# Side-chain swaps in an antibody Fv against a DUF6984 protein

The target was a DUF6984 domain-containing protein from Gammaproteobacteria.

Target sequence: MRSPSSKEVQILSLLLKKAGLDFCATTLEVEPMNDGRMGSLKIGKNHELRSFGSQVAEEQYTDNDGVPFIASLYLDKEGMPYELDIWKVDFSETEVLNGNS

Starting Fv, numbered sequentially along each chain: VH: EVQLVESGGALVQPGRSLRLSCAASGFNLLFYSMHWVRQAPGKGLEWVSGIYGGDINIGYADSVKGRFTISRDNAKNSLYLQVNSLRAEDTALYYCVKGTLTHRLHLGRFFRFDYWGQGTLVTVSS VL: DIVMTQFPLSLPVTPGEPASISCRSSQSLLDSDGNSYLDWYLQKPGQSPQLLIYLASNRSSGVPDRFSGSGSGTDFTLKISRVEAEDVGVYYCMQSLEGYTFGQGTRLEIK

This is the structural model for those sequences.
């Protein structure tokens, strides 16, 4: 687990605000998923012991290569942040998330 | 706002073909699973076909496999259903349906149907 | 194939009274992720279906809180705490664990 990067904080903060959730993105612990460097994150401890509950926010972006991607925030069944999903439509790595912020 | 507008339904004889269209607005359909669900007159709902994951994953109900082809055109933000070799039992109102966000953890499964169009009527009669 | 059975098929209710609709699947809808993949839809007269409940118990956005879903595995219930005239229509459960299969529908009507 690590703290989110500056770009990850920007995305997470927007999604938390859209969902009306009172969490601070900088205090979340994250772990990158093995998704071909699209940028999806597990959020919080014991991810494998928790269950996906609901999708609560999403936002569309255009990456530096002009390819669209969408970010979505999921909660577990207890209402705690669970996952940031990043899906870039051609499944290539997400350049904006793999650069320095 | 999300809108789905179907067209292409008609009265046709058995064995003929139609192309159903669905124009989507208010969202980029590329990011979501998209489906066709039909309802025969006075009957319940039947899922027909779905497409997701940037057109990588396509599903069909057994009753239409080999006769129906789902597709989408991302530039026109439109969903299509080619319906071939039509039979009397294909008579139904065909709904265009927006599913949930395409997600690698949810690919091929677990979609709920958030928004439905008004439907386009296909009548197959001799 | 998963078979979805609803009961009752017809449900007359006096306005202001509660209503309860049952849905049973031929096999468990519980996934290894801990969720039951069961949704509820309402089709009002002359309208397209609309999502009410997903994952057995989650209300869709904009659905009044008088609607609630419960159950897990094979047996599910949709409850309306106080039926209003606008609630008339046909209620469908749908499983999304293996393909998509709807129940036969329950017609709710004001008596």
């Amino acid at each position: 687990m690590r703290s989110p990067s500056s770009k990850e904080v920007q995305i997470l903060s927007l999604l938390l605000k859209k969902a009306g959730l009172d969490f601070c993105a900088t205090t979340l612990e994250v772990e990158p998923m093995n998704d071909g460097r699209m940028g999806s994150l597990k959020i919080g401890k014991n991810h494998e012991l928790r269950s996906f509950g609901s999708q609560v926010a999403e936002e569309q972006y255009t990456d530096n290569d002009g390819v669209p991607f969408i970010a979505s925030l999921y909660l577990d069944k207890e209402g705690m942040p669970y996952e940031l999903d990043i899906w870039k439509v051609d499944f290539s790595e997400t350049e904006v998330l793999n650069g320095n912020s | 706002e999300v809108q789905l507008v179907e067209s292409g339904g008609a009265l046709v004889q058995p064995g003929r073909s139609l192309r159903l269209s669905c124009a989507a607005s208010g969202f980029n359909l590329l990011f979501y699973s998209m489906h066709w669900v039909r309802q025969a007159p006075g009957k319940g709902l039947e899922w027909v076909s779905g497409i997701y994951g940037g057109d990588i994953n396509i599903g069909y109900a057994d009753s239409v496999k080999g006769r129906f082809t789902i597709s989408r055109d991302n530039a026109k933000n439109s969903l299509y259903l080619q319906v071939n070799s039509l039979r009397a039992e294909d008579t139904a109102l065909y709904y265009c349906v927006k599913g949930t966000l395409t997600h690698r953890l949810h690919l091929g499964r677990f979609f709920r149907f958030d928004y439905w169009g008004q439907g386009t009527l296909v009548t197959v009669s001799s | 194939d998963i078979v979805m059975t609803q009961f009752p098929l017809s449900l007359p209710v006096t306005p202001g009274e509660p209503a309860s609709i049952s849905c049973r699947s031929s096999q468990s809808l519980l996934d290894s992720d801990g969720n039951s993949y069961l949704d509820w839809y309402l089709q009002k007269p002359g309208q397209s279906p609309q999502l009410l409940i997903y994952l057995a118990s989650n209300r869709s956005s904009g659905v009044p809180d008088r609607f609630s879903g419960s159950g897990s595995g094979t047996d599910f219930t949709l409850k309306i705490s106080r039926v209003e005239a606008e609630d008339v229509g046909v209620y469908y459960c749908m499983q999304s664990l293996e393909g998509y299969t709807f129940g036969q529908g329950t017609r709710l009507e004001i008596k």

All structures and binding effects here came from computation, not from experiment.

## Round 1: VH Phe31→Leu + Leu101→Pro + His103→Asn + Gly108→Pro

VH Phe31 lay against target Gln60, Pro68, Phe69, Ile70, Trp87 and Val89, and VH Leu101 touched Ile70. VH His103 contacted target Tyr74 and Asp85 and hydrogen-bonded to Glu83, while VH Gly108 had no steady partner.

The combination gave a large predicted gain and was carried forward. VH Leu31 kept every neighbor except Val89, VH Pro101 added target Glu58, and VH Asn103 hydrogen-bonded to Tyr74 instead of Glu83. VH Pro108 made no lasting contact. The prolines may have stiffened CDR-H3 in a useful shape, but no single swap could be credited.

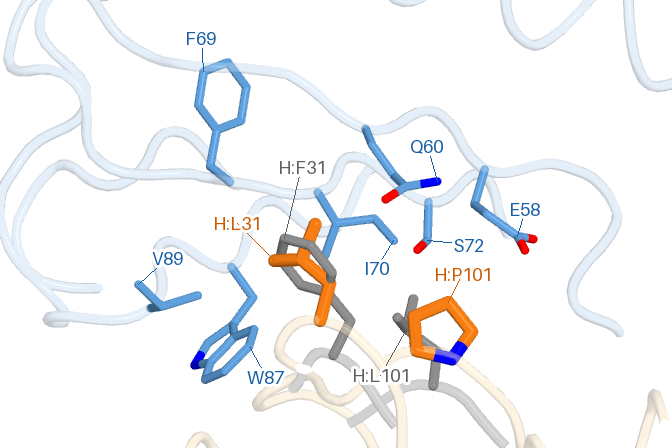
VH Phe31→Leu + Leu101→Pro (old side chains gray, new orange), with target residues including Glu58, Ile70 and Trp87 in blue. The close-ups each come from a single predicted structure, whose polar contacts are dashed; some don't hold up in repeat predictions, and the text doesn't count them.

## Round 2: VH Leu31→Pro

VH Leu31, in CDR-H1, covered the largely hydrophobic patch around target Phe69, Ile70 and Trp87. Proline came out far behind the best design so far, and the prediction found no reliable binding pose. Its short ring probably could not cover the patch and may have distorted the loop.

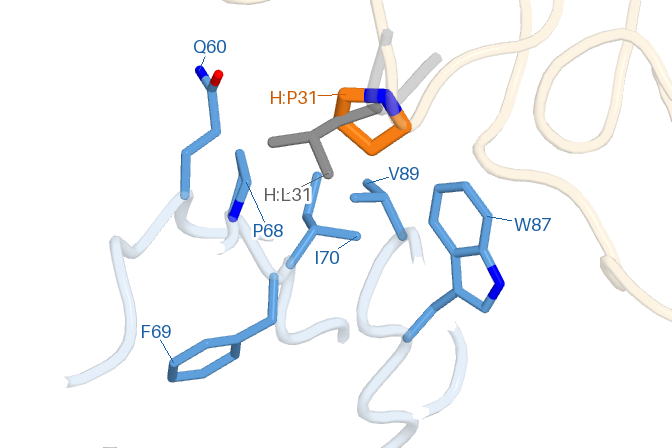
VH Leu31→Pro laid onto the earlier pose, near target Phe69, Ile70 and Trp87.

## Round 3: VH Gly54→Gln + VH Asn103→Ser + VH Leu105→Phe + VL Leu55→Tyr

VH Gly54 grazed target Trp87, VH Asn103 bonded to Tyr74, VH Leu105 touched Met33, and VL Leu55 rested on Phe52.

The calculation strongly disfavored the set. VH Gln54 reached target Val89, VH Ser103 lost the Tyr74 bond, VH Phe105 moved onto Ile70, Ser72 and Trp87, and VL Tyr55 stayed on Phe52. Other contacts with target Phe52 and Phe91 disappeared, so the added bulk may have rearranged the interface, though the swaps' effects were inseparable.

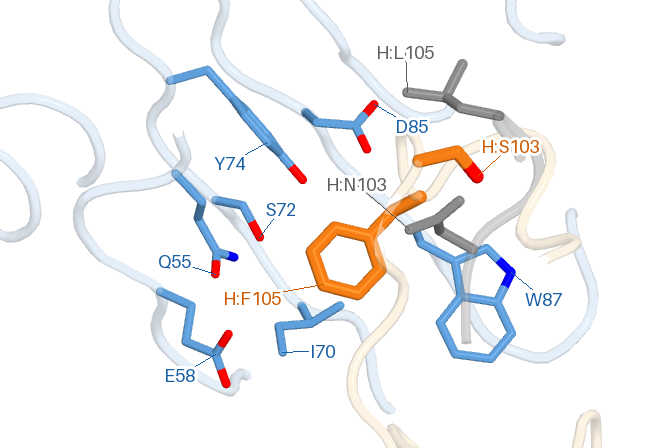
VH Leu105→Phe + Asn103→Ser near target Ile70, Tyr74 and Trp87, with the old binder laid onto the new pose.

## Round 4: VL Asn58→Leu

VL Asn58, in CDR-L2, hydrogen-bonded to the backbone of target Gly53. Predicted affinity fell sharply with leucine, which leaned on target Ser54 as the pose shifted. A leucine side chain cannot hydrogen-bond, so the swap likely removed an anchor that positioned the Fv.

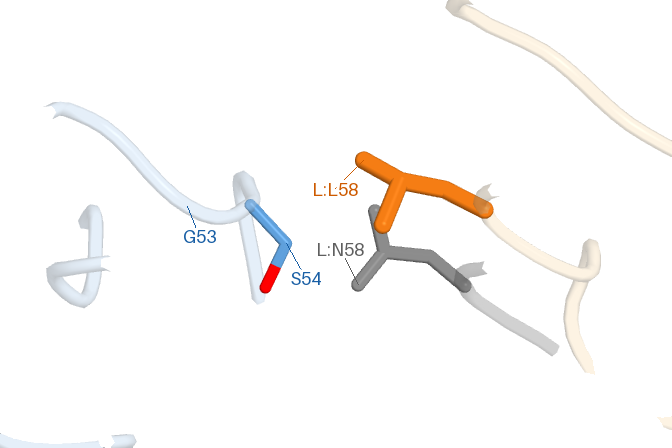
VL Asn58→Leu beside target Gly53 and Ser54.

## Round 5: VH Asn28→Glu + VH Leu31→Val + VH Ile56→Val + VL Tyr54→Glu

The backbone of VH Asn28 bonded to target Gln60, VH Leu31 covered the Ile70 patch, and VH Ile56 touched Phe91. Framework residue VL Tyr54 bonded to the backbone of target Gln55.

The result was a large predicted loss, with no dependable pose. Shorter hydrophobic side chains may have loosened the packing, and target Glu58 may have repelled the glutamates, but neither effect was isolated.

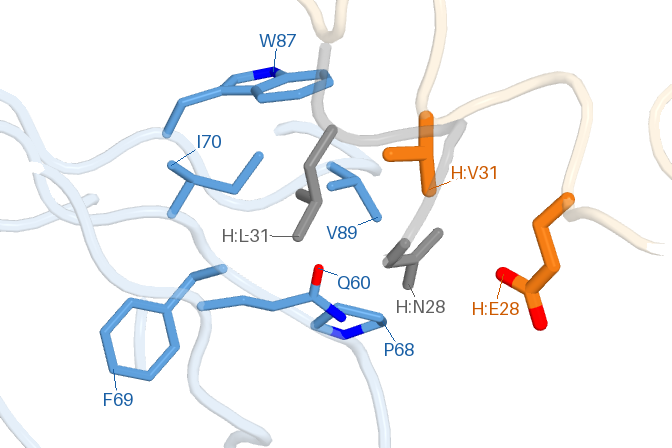
VH Leu31→Val + Asn28→Glu with target Gln60, Ile70 and Trp87.

## Round 6: VH Phe27→Val

VH Phe27 only brushed target Gln60. Valine was predicted to weaken binding greatly. It kept that light touch, while VH Phe111 and VL Asn35 lost their hold on target Phe52. The local contact did not explain the drop; perhaps the ring supported CDR-H1 from within.

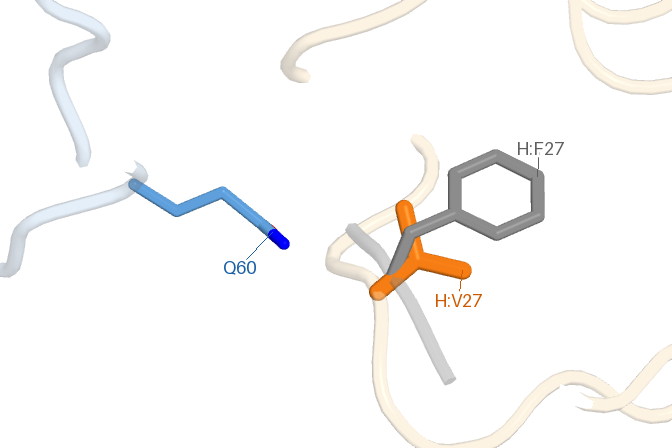
VH Phe27→Val near target Gln60.

## Round 7: VH Leu105→Val

VH Leu105, in CDR-H3, sat against target Met33. Valine came out far behind in the prediction, although it still touched Met33. VH Phe111 left target Phe52, but the contacts offered little explanation. A short, β-branched residue may have suited the loop poorly.

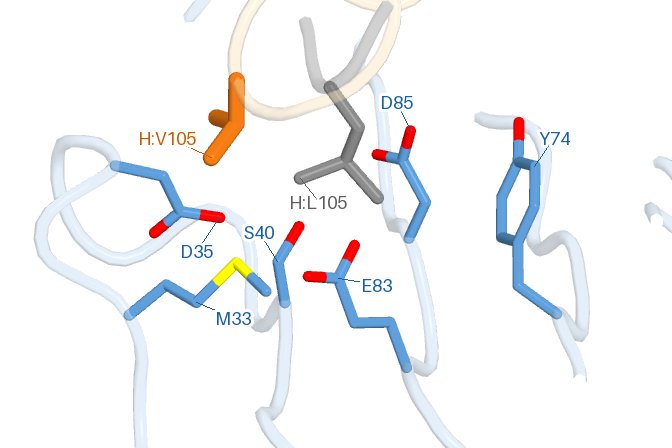
VH Leu105→Val near target Met33, Glu83 and Asp85.

## Round 8: VH Leu30→Ile

VH Leu30, in CDR-H1, rested on target Val89. Predicted affinity rose with isoleucine, which joined the best design so far. The partner was unchanged, so a better fit to Val89 was only a guess. VH Phe111 left target Phe52 here too, suggesting that this contact was dispensable.

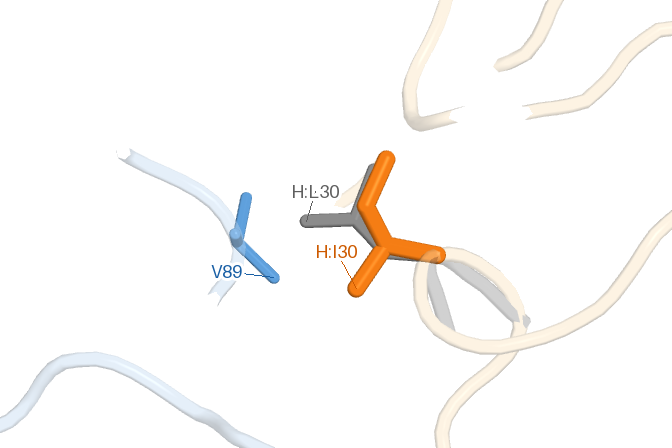
VH Leu30→Ile beside target Val89.

## Round 9: VH Phe110→Leu

VH Phe110, in CDR-H3, spanned target Phe52 and Gln55. The swap brought a large predicted loss. Leucine reached only Gln55, and the hydrogen bonds from VL Gly34 to target Lys77 and from VL Asn35 to Phe52 vanished. Packing between the two aromatic rings probably steadied this side of the interface.

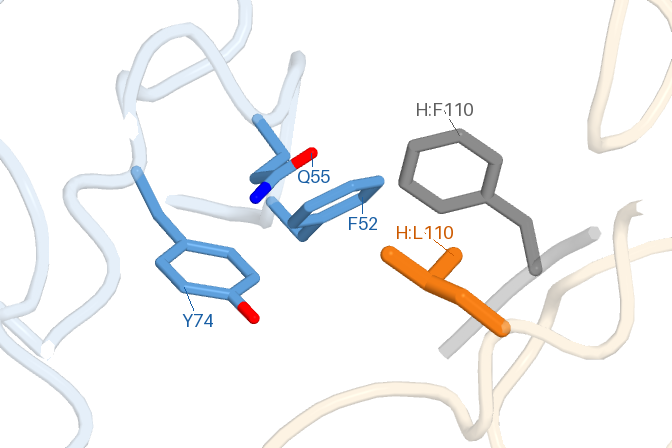
VH Phe110→Leu with target Phe52, Gln55 and Tyr74.

## Round 10: VL Asn35→Tyr

VL Asn35, in CDR-L1, hydrogen-bonded to target Lys77 and the Phe52 backbone. Tyrosine was heavily disfavored by the calculation. It kept the Phe52 bond and added packing there, but both it and VL Gly34 lacked the former bonds to Lys77. The extra surface apparently could not replace those polar links.

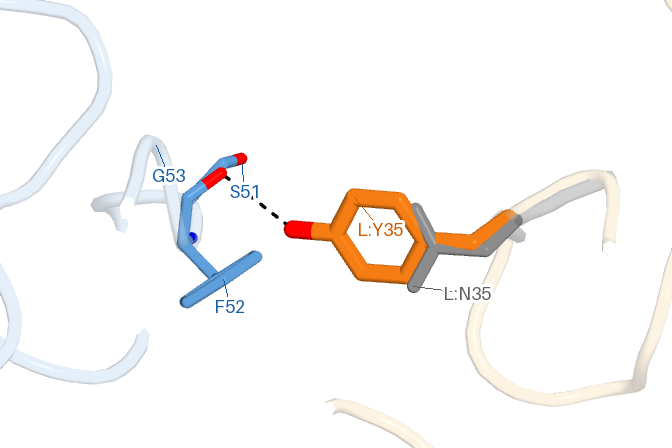
VL Asn35→Tyr near target Ser51, Phe52 and Gly53, with the old binder laid onto the new pose.

## Round 11: VH Arg104→Ile

VH Arg104, in CDR-H3, touched target Met33 and formed salt bridges with Glu83 and Asp85. Predicted affinity stayed about level, and the swap was not kept. Isoleucine settled on target Phe91, while VH Asn103 gained a bond to Asp85. Either these compensated, or the salt bridges barely repaid the cost of stripping water from their charges.

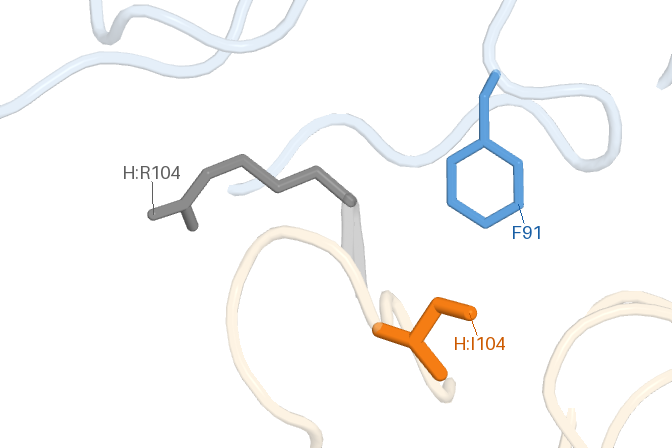
VH Arg104→Ile near target Phe91, with the old binder laid onto the new pose.

## Round 12: VL Asp33→Val

VL Asp33 skimmed target Ser51, Phe52 and Lys77. With valine, predicted affinity fell steeply. It still grazed Ser51 and Lys77, but VL Gly34 lost its bond to Lys77 and VL Asn35 its bond to Phe52. Aspartate often stabilizes turns and may have held those CDR-L1 neighbors in place.

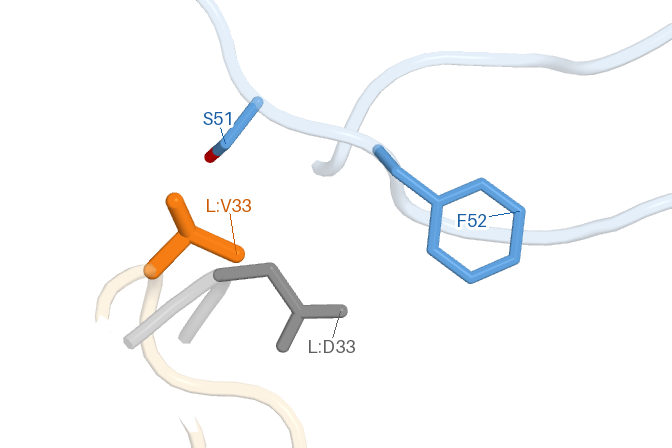
VL Asp33→Val beside target Ser51 and Phe52.

## Round 13: VH Arg112→Leu

VH Arg112, in CDR-H3, hydrogen-bonded to both the backbone and the side chain of target Gln55. Leucine finished far behind in the prediction and made no consistent target contact. Arginine's reach and hydrogen-bond donors were probably both needed.

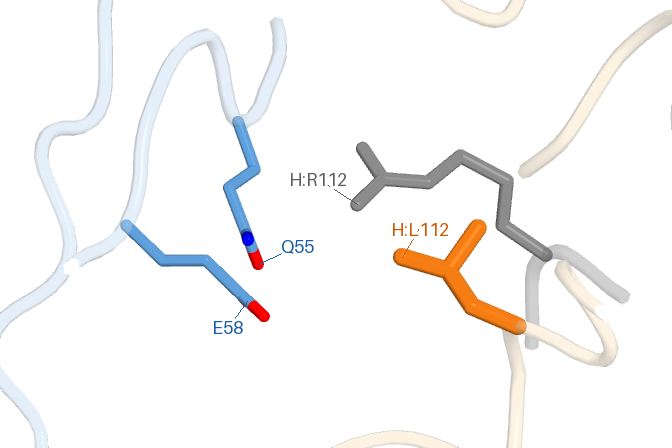
VH Arg112→Leu with target Gln55 and Glu58.

## Round 14: VH Ile56→Tyr

VH Ile56, in CDR-H2, leaned on target Phe91. Tyrosine was predicted to weaken binding severely. It retained that partner, and VH Asn103 and His106 even gained contacts, leaving the loss unexplained. The larger, more polar ring may have fitted less well.

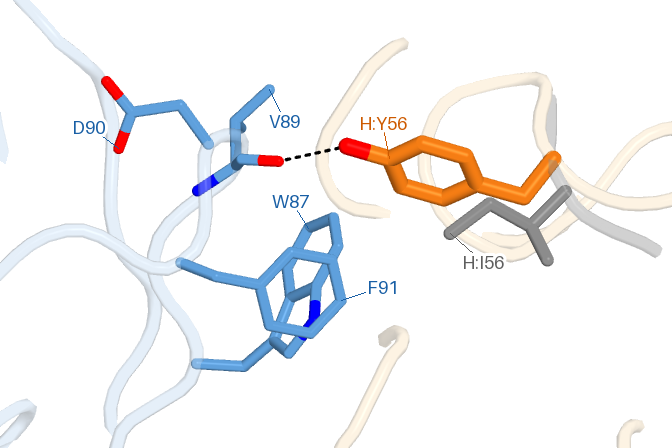
VH Ile56→Tyr near target Val89, Asp90 and Phe91.

## Round 15: VL Asn35→Val

VL Asn35 still linked target Lys77 and the Phe52 backbone. Valine produced a large predicted loss and made no stable contact. Like tyrosine, it gave up the Lys77 bond, suggesting that the site needed a compact amide able to both donate and accept hydrogen bonds.

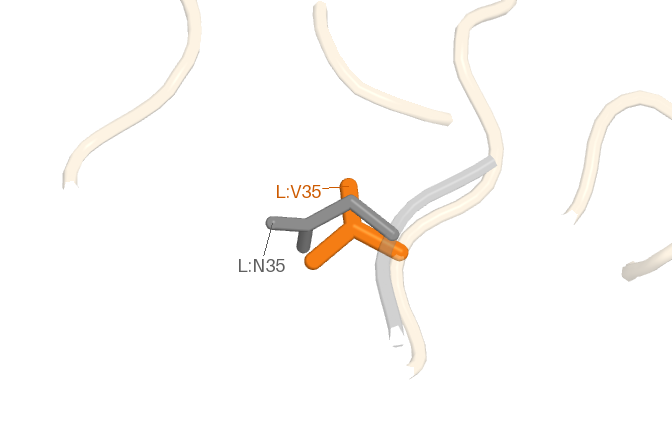
VL Asn35→Val, with the old binder laid onto the new pose and no target residue close enough to draw.

## Round 16: VH Thr102→Asn

VH Thr102, in CDR-H3, lay against target Trp87. Asparagine came out ahead in the prediction and was carried forward. It stayed on Trp87, while VH His106 gained packing with target Phe52 and Tyr74, and VL Tyr54 with Ser54. Removing threonine's β-branch may have let the loop settle better.

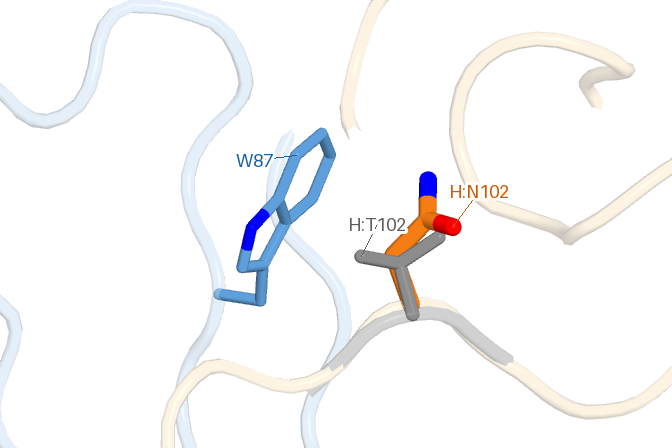
VH Thr102→Asn beside target Trp87.

## Round 17: VH Phe27→Gly

VH Phe27 made only glancing contact with target Gln60. The calculation strongly disfavored glycine. That contact faded, and VH Tyr32 lost its packing against target Glu58 and Gln60. Together with the valine result, this pointed to a structural role for the ring.

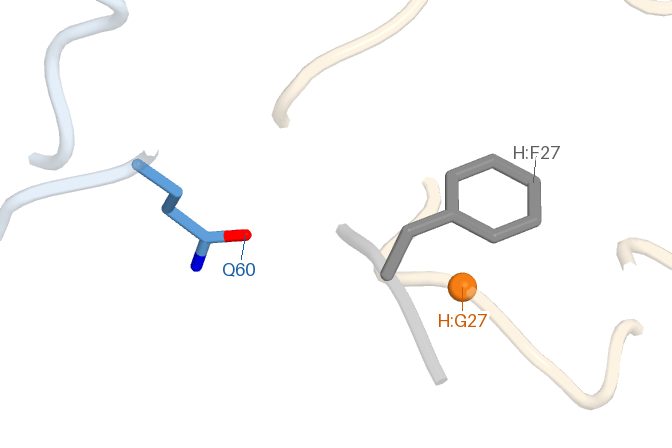
VH Phe27→Gly near target Gln60.

## Round 18: VL Tyr37→Met

VL Tyr37, in CDR-L1, just reached target Phe52. The prediction was essentially unchanged with methionine, so tyrosine stayed. Methionine had no steady partner, and VH Arg104 and Leu105 reshuffled their contacts around target Met33 and Asp85. The tyrosine's faint contact probably contributed little.

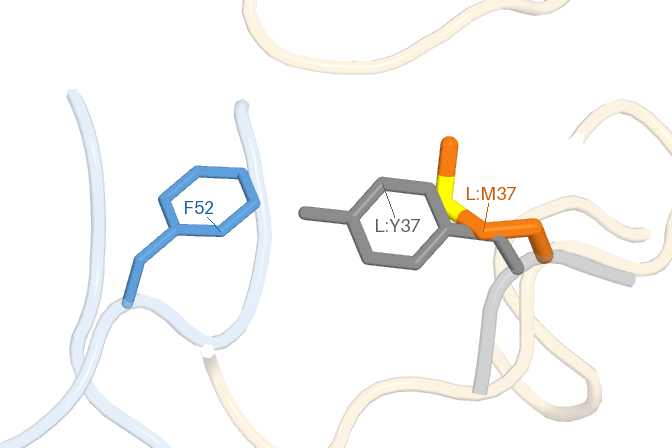
VL Tyr37→Met near target Phe52.

## The final design and what the predictions favored

The best design overall came from round 16 and stood far ahead of the start in the prediction. It carried VH Leu30→Ile + Phe31→Leu + Leu101→Pro + Thr102→Asn + His103→Asn + Gly108→Pro, with VL unchanged.

Final sequence: VH: EVQLVESGGALVQPGRSLRLSCAASGFNLILYSMHWVRQAPGKGLEWVSGIYGGDINIGYADSVKGRFTISRDNAKNSLYLQVNSLRAEDTALYYCVKGTPNNRLHLPRFFRFDYWGQGTLVTVSS VL: DIVMTQFPLSLPVTPGEPASISCRSSQSLLDSDGNSYLDWYLQKPGQSPQLLIYLASNRSSGVPDRFSGSGSGTDFTLKISRVEAEDVGVYYCMQSLEGYTFGQGTRLEIK

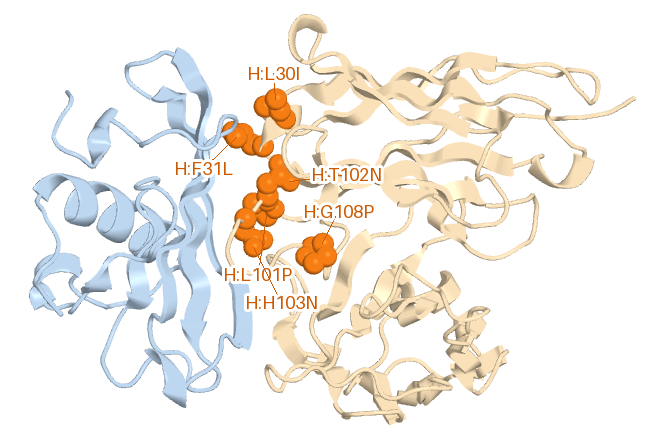
The final complex, with the target pale blue, the binder pale orange and the changed side chains as orange spheres.

On the target's hydrophobic surface, the predictions favored medium-sized aliphatic side chains: VH Ile30 on Val89, VH Leu31 on the Ile70 and Trp87 patch, and VH Ile56 on Phe91. In CDR-H3 they favored VH Asn102 against Trp87, VH Leu105 against Met33 and the aromatic VH Phe110 near Phe52. VH Pro101, Asn103 and Pro108 were favored only as part of a group, together with VH Leu31.

Along target residues 51–55, they favored side chains that could hydrogen-bond to the backbone: VL Asn35, which also held Lys77, VL Asn58 and VH Arg112. VL Tyr54 made a similar bond but was never swapped alone.

The predictions argued against making those polar anchors hydrophobic, or putting proline at VH 31 or tyrosine at VH 56. Contacts alone were a poor guide to what could be changed: VH Arg104 gave up salt bridges at little predicted cost, whereas VH Phe27 and VL Asp33 were best left in place, probably because they shaped the binding loops.